The target is a viral histone-like protein: MNKSELVTAMAAHSELTKKDTQAALSSLIKLITKRLSEGDQVQLNGMGTFTLSYHPAKPGRNPRTGEEIMIEGQNKVLFKPAKALKDALADK

The starting design is a 65-residue minibinder: MSKRKRLVLAALDALEEVADLATEELENGEEEDEHLERNVEIAIRILSSMIADLLEAAKREEENQ

Backbone model:
Amino acid sequence: MNKSELVTAMAAHSELTKKDTQAALSSLIKLITKRLSEGDQVQLNGMGTFTLSYHPAKPGRNPRTGEEIMIEGQNKVLFKPAKALKDALADK
Amino acid sequence: MSKRKRLVLAALDALEEVADLATEELENGEEEDEHLERNVEIAIRILSSMIADLLEAAKREEENQ
């Protein structure tokens, strides 16, 4: 699922326009990013938690030349599903 | 894949897309939004309701088996 599909699904679940839905989603994204950058977690009631995961810099290789390079560290937002959601997925 | 499992996975896919978008925002975005808190409340309500409906539908599929 991409951003456009997510906005379409959210708009279909509400009576808002796609434009208003996209604005609301964009604001949520900014809040999540800000809260995580400040060291907080963002919890969705009963569904799970958004957390920040740092992937440190590591050596890698330039695939075109084979030269060893440093892959810069990056922060990545992860969604950790609640136990109930994980249990539903793990069944079978 | 069972229909129940597809519904649960669709809910997870939506939440993971939000996380991916937040990762992209870490790299690119720093815009102030004067209506941030109100718009966030709206988005949380819609997203939570959508996810809850998917999970409820999955539970009803399990009960019908």

The binder lays two helices across a largely hydrophobic site. Helix 1 runs from target Ala88 and Leu89, over strand residues including Phe50, Val77 and Phe79, to Thr33, and also meets the target's N-terminus. After a loop, helix 2 covers the helical surface around target Leu28, Ala24, Met10 and His13. All structures and outcomes here are computed predictions, with no affinity measurement behind them. Each trial mutates the incumbent, the best design so far, and is judged against it.

## Trial 1: Position 44

Mutating isoleucine 44 to leucine in helix 2 is predicted to be neutral. The side chain leaves target Leu28 for target Leu44, apparently an even exchange of hydrophobic partners. The starting design remains the incumbent.

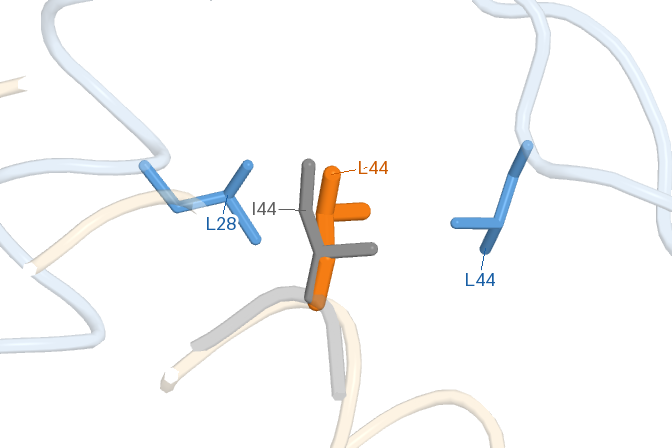
Isoleucine 44 (old side chain, gray) to leucine (new, orange), with target Leu28 and Leu44 in blue. The close-ups each come from a single predicted structure, whose polar contacts are dashed; the description keeps to bonds found in a majority of the models.

## Trial 2: Positions 8 and 51

Valine 8 to isoleucine in helix 1, with isoleucine 51 to valine in helix 2, is predicted to be tolerated but is not adopted. Residue 8 still rests on target Ala88 and Leu89, and residue 51 on target Met47. Both side chains stay branched and nonpolar.

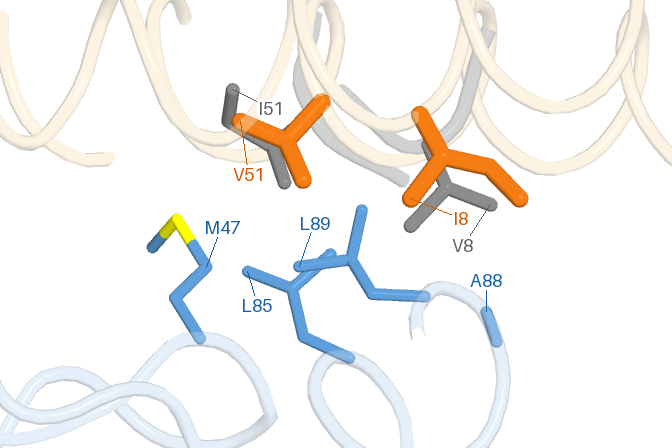
Valine 8 to isoleucine and isoleucine 51 to valine, with target Met47, Leu85, Ala88 and Leu89.

## Trial 3: Positions 4 and 49

Arginine 4 to tyrosine and serine 49 to threonine together have no clear predicted effect, so the incumbent stays. Early in helix 1, Tyr4 gives up the salt bridge to target Asp91 but keeps the hydrogen bond to the target Ala88 backbone. New packing against target Ala88 and Lys92 may compensate. In helix 2, residue 49 only grazes target His13 in either form.

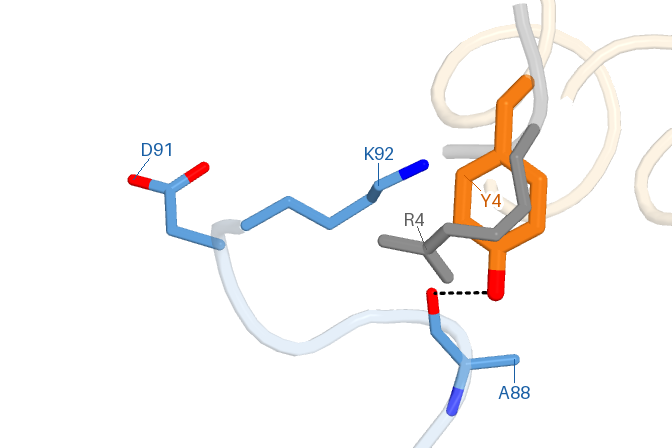
Arginine 4 to tyrosine, with target Ala88, Asp91 and Lys92.

## Trial 4: Position 46

Isoleucine 46 to phenylalanine in helix 2 is predicted to be damaging and is dropped. Isoleucine fits against target Met10, Ser14 and Leu16, whereas the ring loses Met10, suggesting that a flat aromatic group suits this spot less well. The salt bridge from binder Glu31 to target Lys30 also disappears.

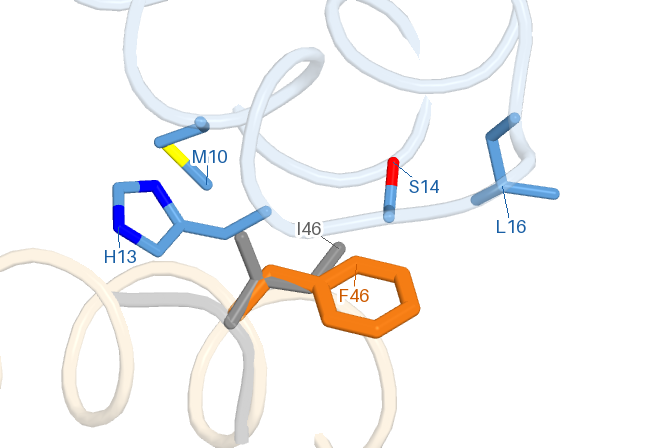
Isoleucine 46 to phenylalanine, with target Met10, His13, Ser14 and Leu16.

## Trial 5: Positions 19 and 50

For alanine 19 to proline with methionine 50 to isoleucine, the predicted effect is strongly negative. In the incumbent, Ala19 lies against target Phe50, Val77 and Leu78, and Met50 against target Ala9, Met10 and His13. The variant cannot be placed reliably on the target. Proline lacks the amide hydrogen a helix needs and may distort helix 1, though this trial cannot separate the mutations.

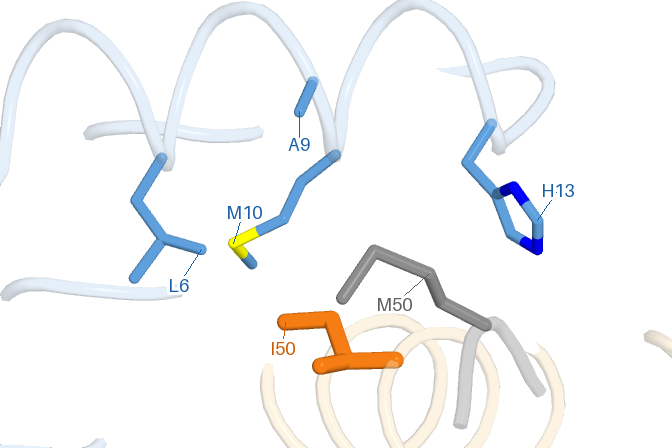
Methionine 50 to isoleucine, with target Leu6, Ala9, Met10 and His13.

## Trial 6: Position 31

Glutamate 31 to arginine, in the loop, is predicted to be neutral and is not kept. The charge reversal removes the salt bridge to target Lys30, leaving only a glancing contact. That ion pair seems to contribute little.

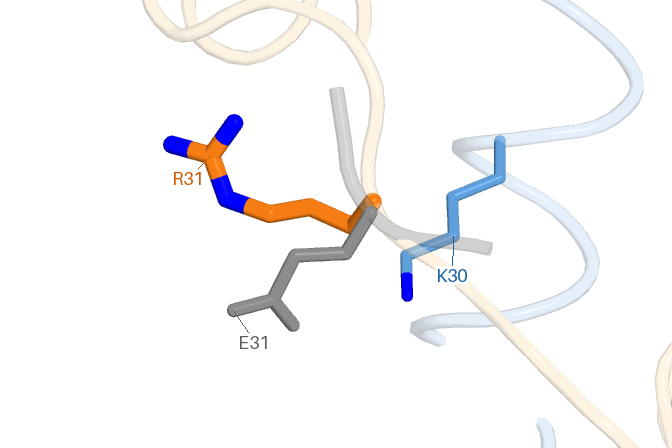
Glutamate 31 to arginine, with target Lys30.

## Trial 7: Positions 8 and 46

Valine 8 to asparagine with isoleucine 46 to tryptophan is predicted to be highly deleterious. Asn8 stays on target Leu89 but trades packing against target Ala88 for a hydrogen bond to its backbone. Trp46 loses target Met10 and reaches target Ala24. A polar amide on a hydrophobic patch, an oversized ring, or both could be responsible.

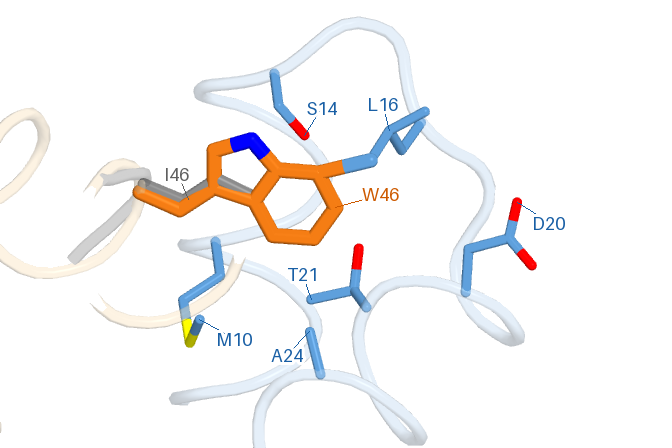
Isoleucine 46 to tryptophan, with target Met10, Ser14, Leu16, Asp20, Thr21 and Ala24.

## Trial 8: Positions 50 and 51

Combining methionine 50 to tyrosine with isoleucine 51 to valine leaves the prediction about level and the incumbent in place. Tyr50 keeps target Ala9 and His13, loses target Met10, and hydrogen-bonds to the histidine through its own backbone. Val51 still meets target Met47. Gains and losses may cancel.

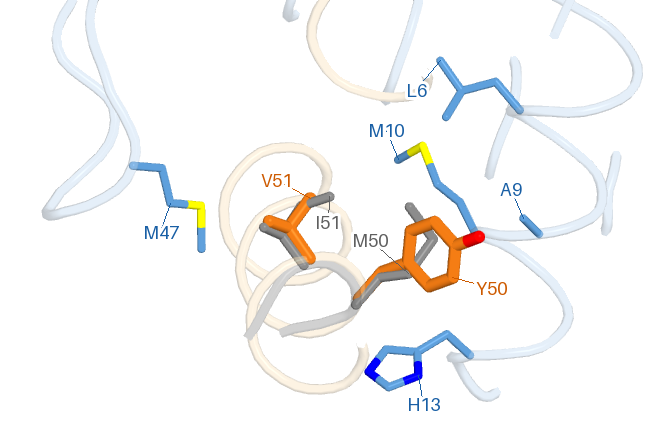
Methionine 50 to tyrosine and isoleucine 51 to valine, with target Leu6, Ala9, Met10, His13 and Met47.

## Trial 9: Positions 49 and 53

Serine 49 to aspartate and aspartate 53 to glutamate, both in helix 2, are predicted to be tolerated, and neither is retained. Residue 49 remains at the fringe of target His13. Glu53 touches that histidine without the hydrogen bond aspartate makes, which suggests the bond is dispensable.

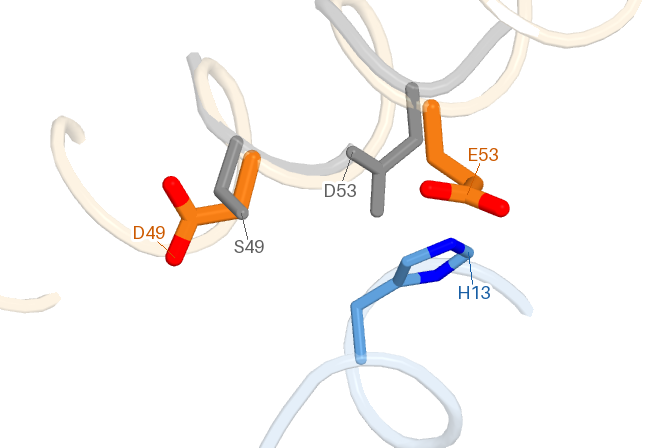
Serine 49 to aspartate and aspartate 53 to glutamate, with target His13.

## Trial 10: Position 43

The predicted effect of alanine 43 to tyrosine is negative. Alanine sits where helix 2 passes target Ala24 and Leu28. Tyrosine shifts from Leu28 to target Ser27, which loses its hydrogen bond with binder Asn39 and its contact with binder Val40. The ring probably crowds a close approach between helices.

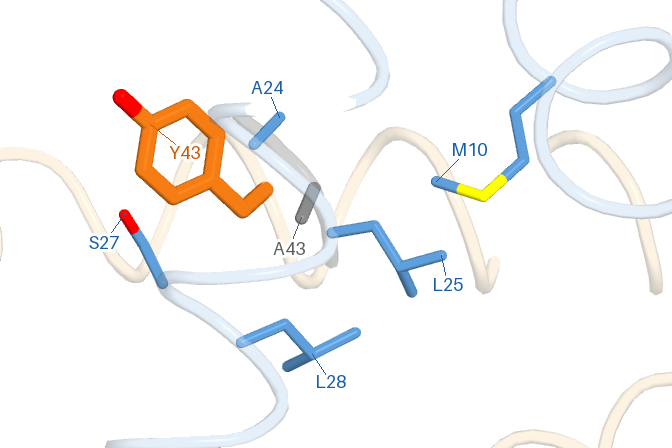
Alanine 43 to tyrosine, with target Met10, Ala24, Leu25, Ser27 and Leu28.

## Trial 11: Positions 19 and 36

Alanine 19 to proline, now with leucine 36 to isoleucine, is predicted to be severely damaging. The incumbent sets Ala19 on the target's strands and Leu36, in helix 2, on target Ser27; the variant yields no trustworthy model of the complex. Proline, shared with trial 5, is the likeliest cause, although neither trial tests it alone.

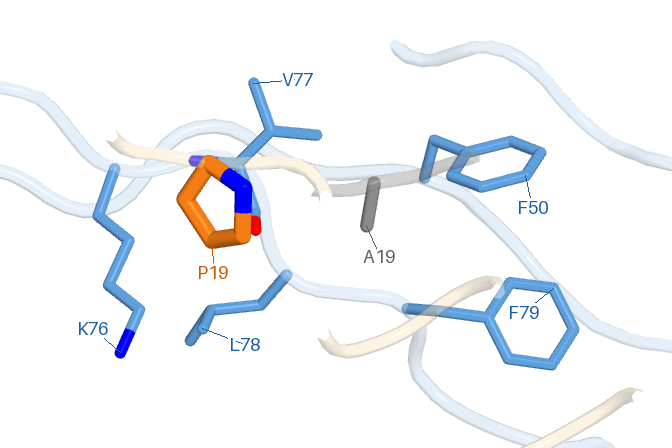
Alanine 19 to proline, overlaid on the incumbent's pose, with target Phe50, Lys76, Val77, Leu78 and Phe79.

## Trial 12: Position 14

Alanine 14 to phenylalanine in helix 1 is predicted to be neutral, and the starting design stays. Alanine touches only target Met1, while the ring also reaches target Leu6 and Ala9. Losses elsewhere may offset this: binder Glu17 no longer packs against target Lys3, and binder Asp53 loses its hydrogen bond to target His13.

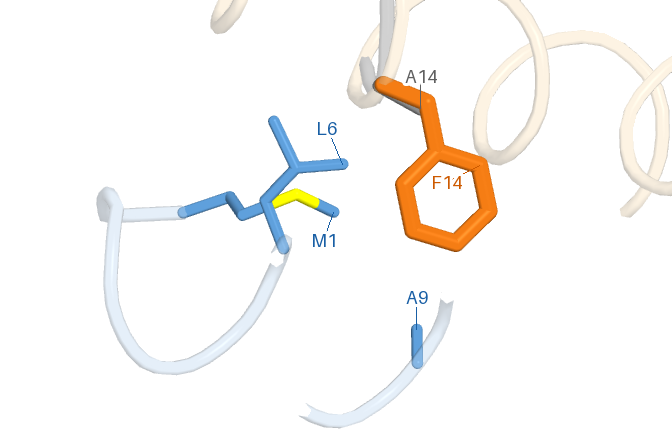
Alanine 14 to phenylalanine, with target Met1, Leu6 and Ala9.

## Trial 13: Position 51

On its own, isoleucine 51 to valine is predicted to be advantageous, and the variant becomes the incumbent. Valine keeps target Met47, which binder Leu15 now also meets, while binder Ile44 gains target Leu44. The shorter side chain may let its neighbours settle closer. The accompanying mutations in trials 2 and 8 presumably mask this benefit.

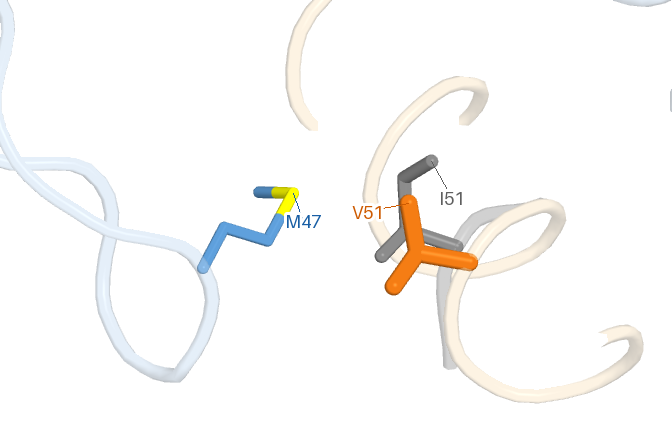
Isoleucine 51 to valine, with target Met47.

## Trial 14: Positions 10 and 14

For alanine 10 to tyrosine with alanine 14 to isoleucine, both in helix 1, the predicted effect is positive, and both join Val51 in the incumbent. Tyr10 lies against target Met1, which Ala10 scarcely reaches, and Ile14 extends from that methionine to target Leu6. Elsewhere, binder Ser49 gains a hydrogen bond to target His13 as the backbone of binder Ala22 loses one to target Thr33. Fuller coverage of the target's N-terminus may explain the gain, but neither mutation can be credited separately.

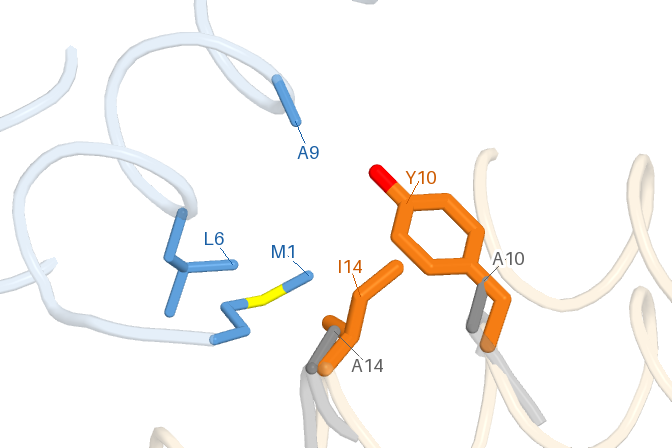
Alanine 10 to tyrosine and alanine 14 to isoleucine, with target Met1, Leu6 and Ala9.

## Trial 15: Positions 22 and 40

Alanine 22 to glycine with valine 40 to glutamate is predicted to be strongly deleterious. In the incumbent, Ala22 touches target Val77, and Val40 faces target Ser27, Leu28 and Leu31. No dependable arrangement emerges for the variant. Glycine may loosen helix 1, and glutamate on helix 2 would press a charge against leucines; either could account for the loss.

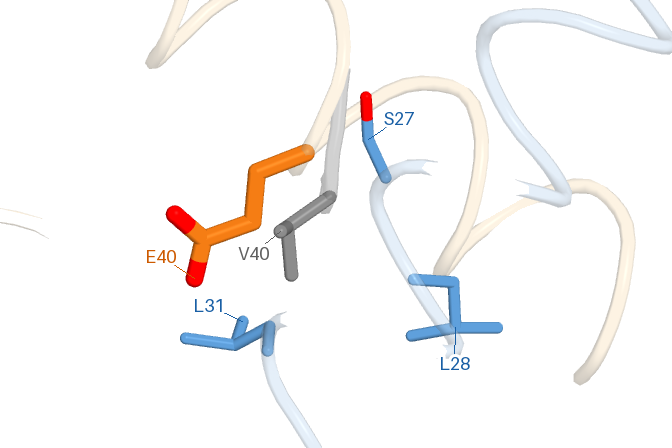
Valine 40 to glutamate, with target Ser27, Leu28 and Leu31.

## Trial 16: Position 46

Isoleucine 46 to tryptophan, this time alone, has a large negative predicted effect. The indole keeps target Met10, hydrogen-bonds to its backbone, and exchanges target Ser14 for His13. However, binder Leu15 and Ile44 lose the contacts gained in trial 13. Its bulk apparently disturbs the wider fit, in keeping with the other aromatic variants at this position.

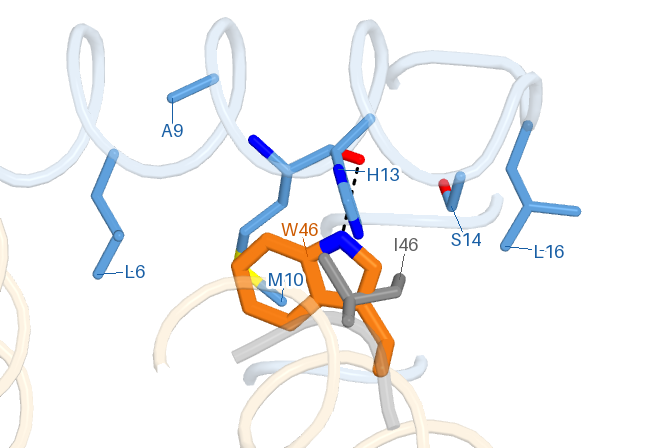
Isoleucine 46 to tryptophan, with target Leu6, Ala9, Met10, His13, Ser14 and Leu16.

## Trial 17: Positions 12 and 40

Leucine 12 to isoleucine with valine 40 to alanine is predicted to be beneficial, and both are carried forward. In helix 1, Ile12 keeps target Pro81 and moves from target Leu89 to Leu85, which binder Val8 now touches too. Ala40 retains target Ser27, Leu28 and Leu31 with less bulk, although binder Asn39 loses target Ala24 and Ser27. The helices may seat more snugly, but each mutation's share is unresolved.

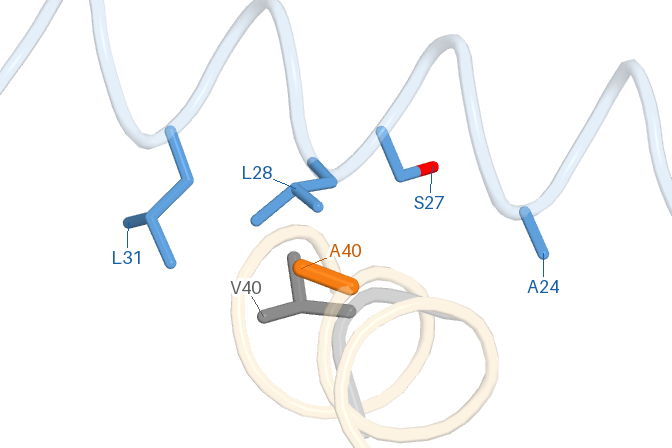
Valine 40 to alanine, with target Ala24, Ser27, Leu28 and Leu31.

## The resulting design

The best design carries Tyr10, Ile12, Ile14, Ala40 and Val51. It is predicted to be far better than the start, and its interface is modelled with confidence.

Its sequence is: MSKRKRLVLYAIDILEEVADLATEELENGEEEDEHLERNAEIAIRILSSMVADLLEAAKREEENQ

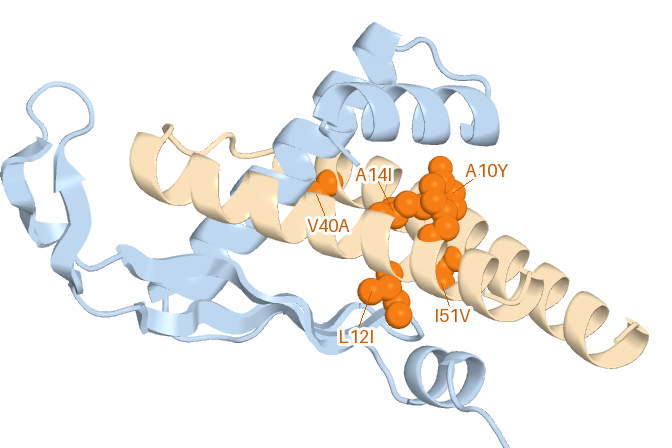
The final complex, with the target pale blue, the binder pale orange and side chains that differ from the start as orange spheres.

The predictions favor hydrophobic side chains sized to their sites on two intact helices. On helix 1, this means aliphatic residues at 8 and 12 for the patch around target Leu85, and alanine at 19 and 22 against the target's strands. The target's N-terminus accepts more bulk, with binder Tyr10 and Ile14 favored as a pair. On helix 2, the preference is for small residues at 40 and 43 opposite target Leu28, isoleucine at 46 against target Met10, and valine at 51 on target Met47.

Peripheral salt bridges from binder positions 4 and 31, and the hydrogen bond from 53, appear to matter less. The predictions argue against aromatic bulk at 43 and 46. On the evidence of paired mutations only, they also disfavor proline at 19 and call for caution with glycine at 22, asparagine at 8 and glutamate at 40.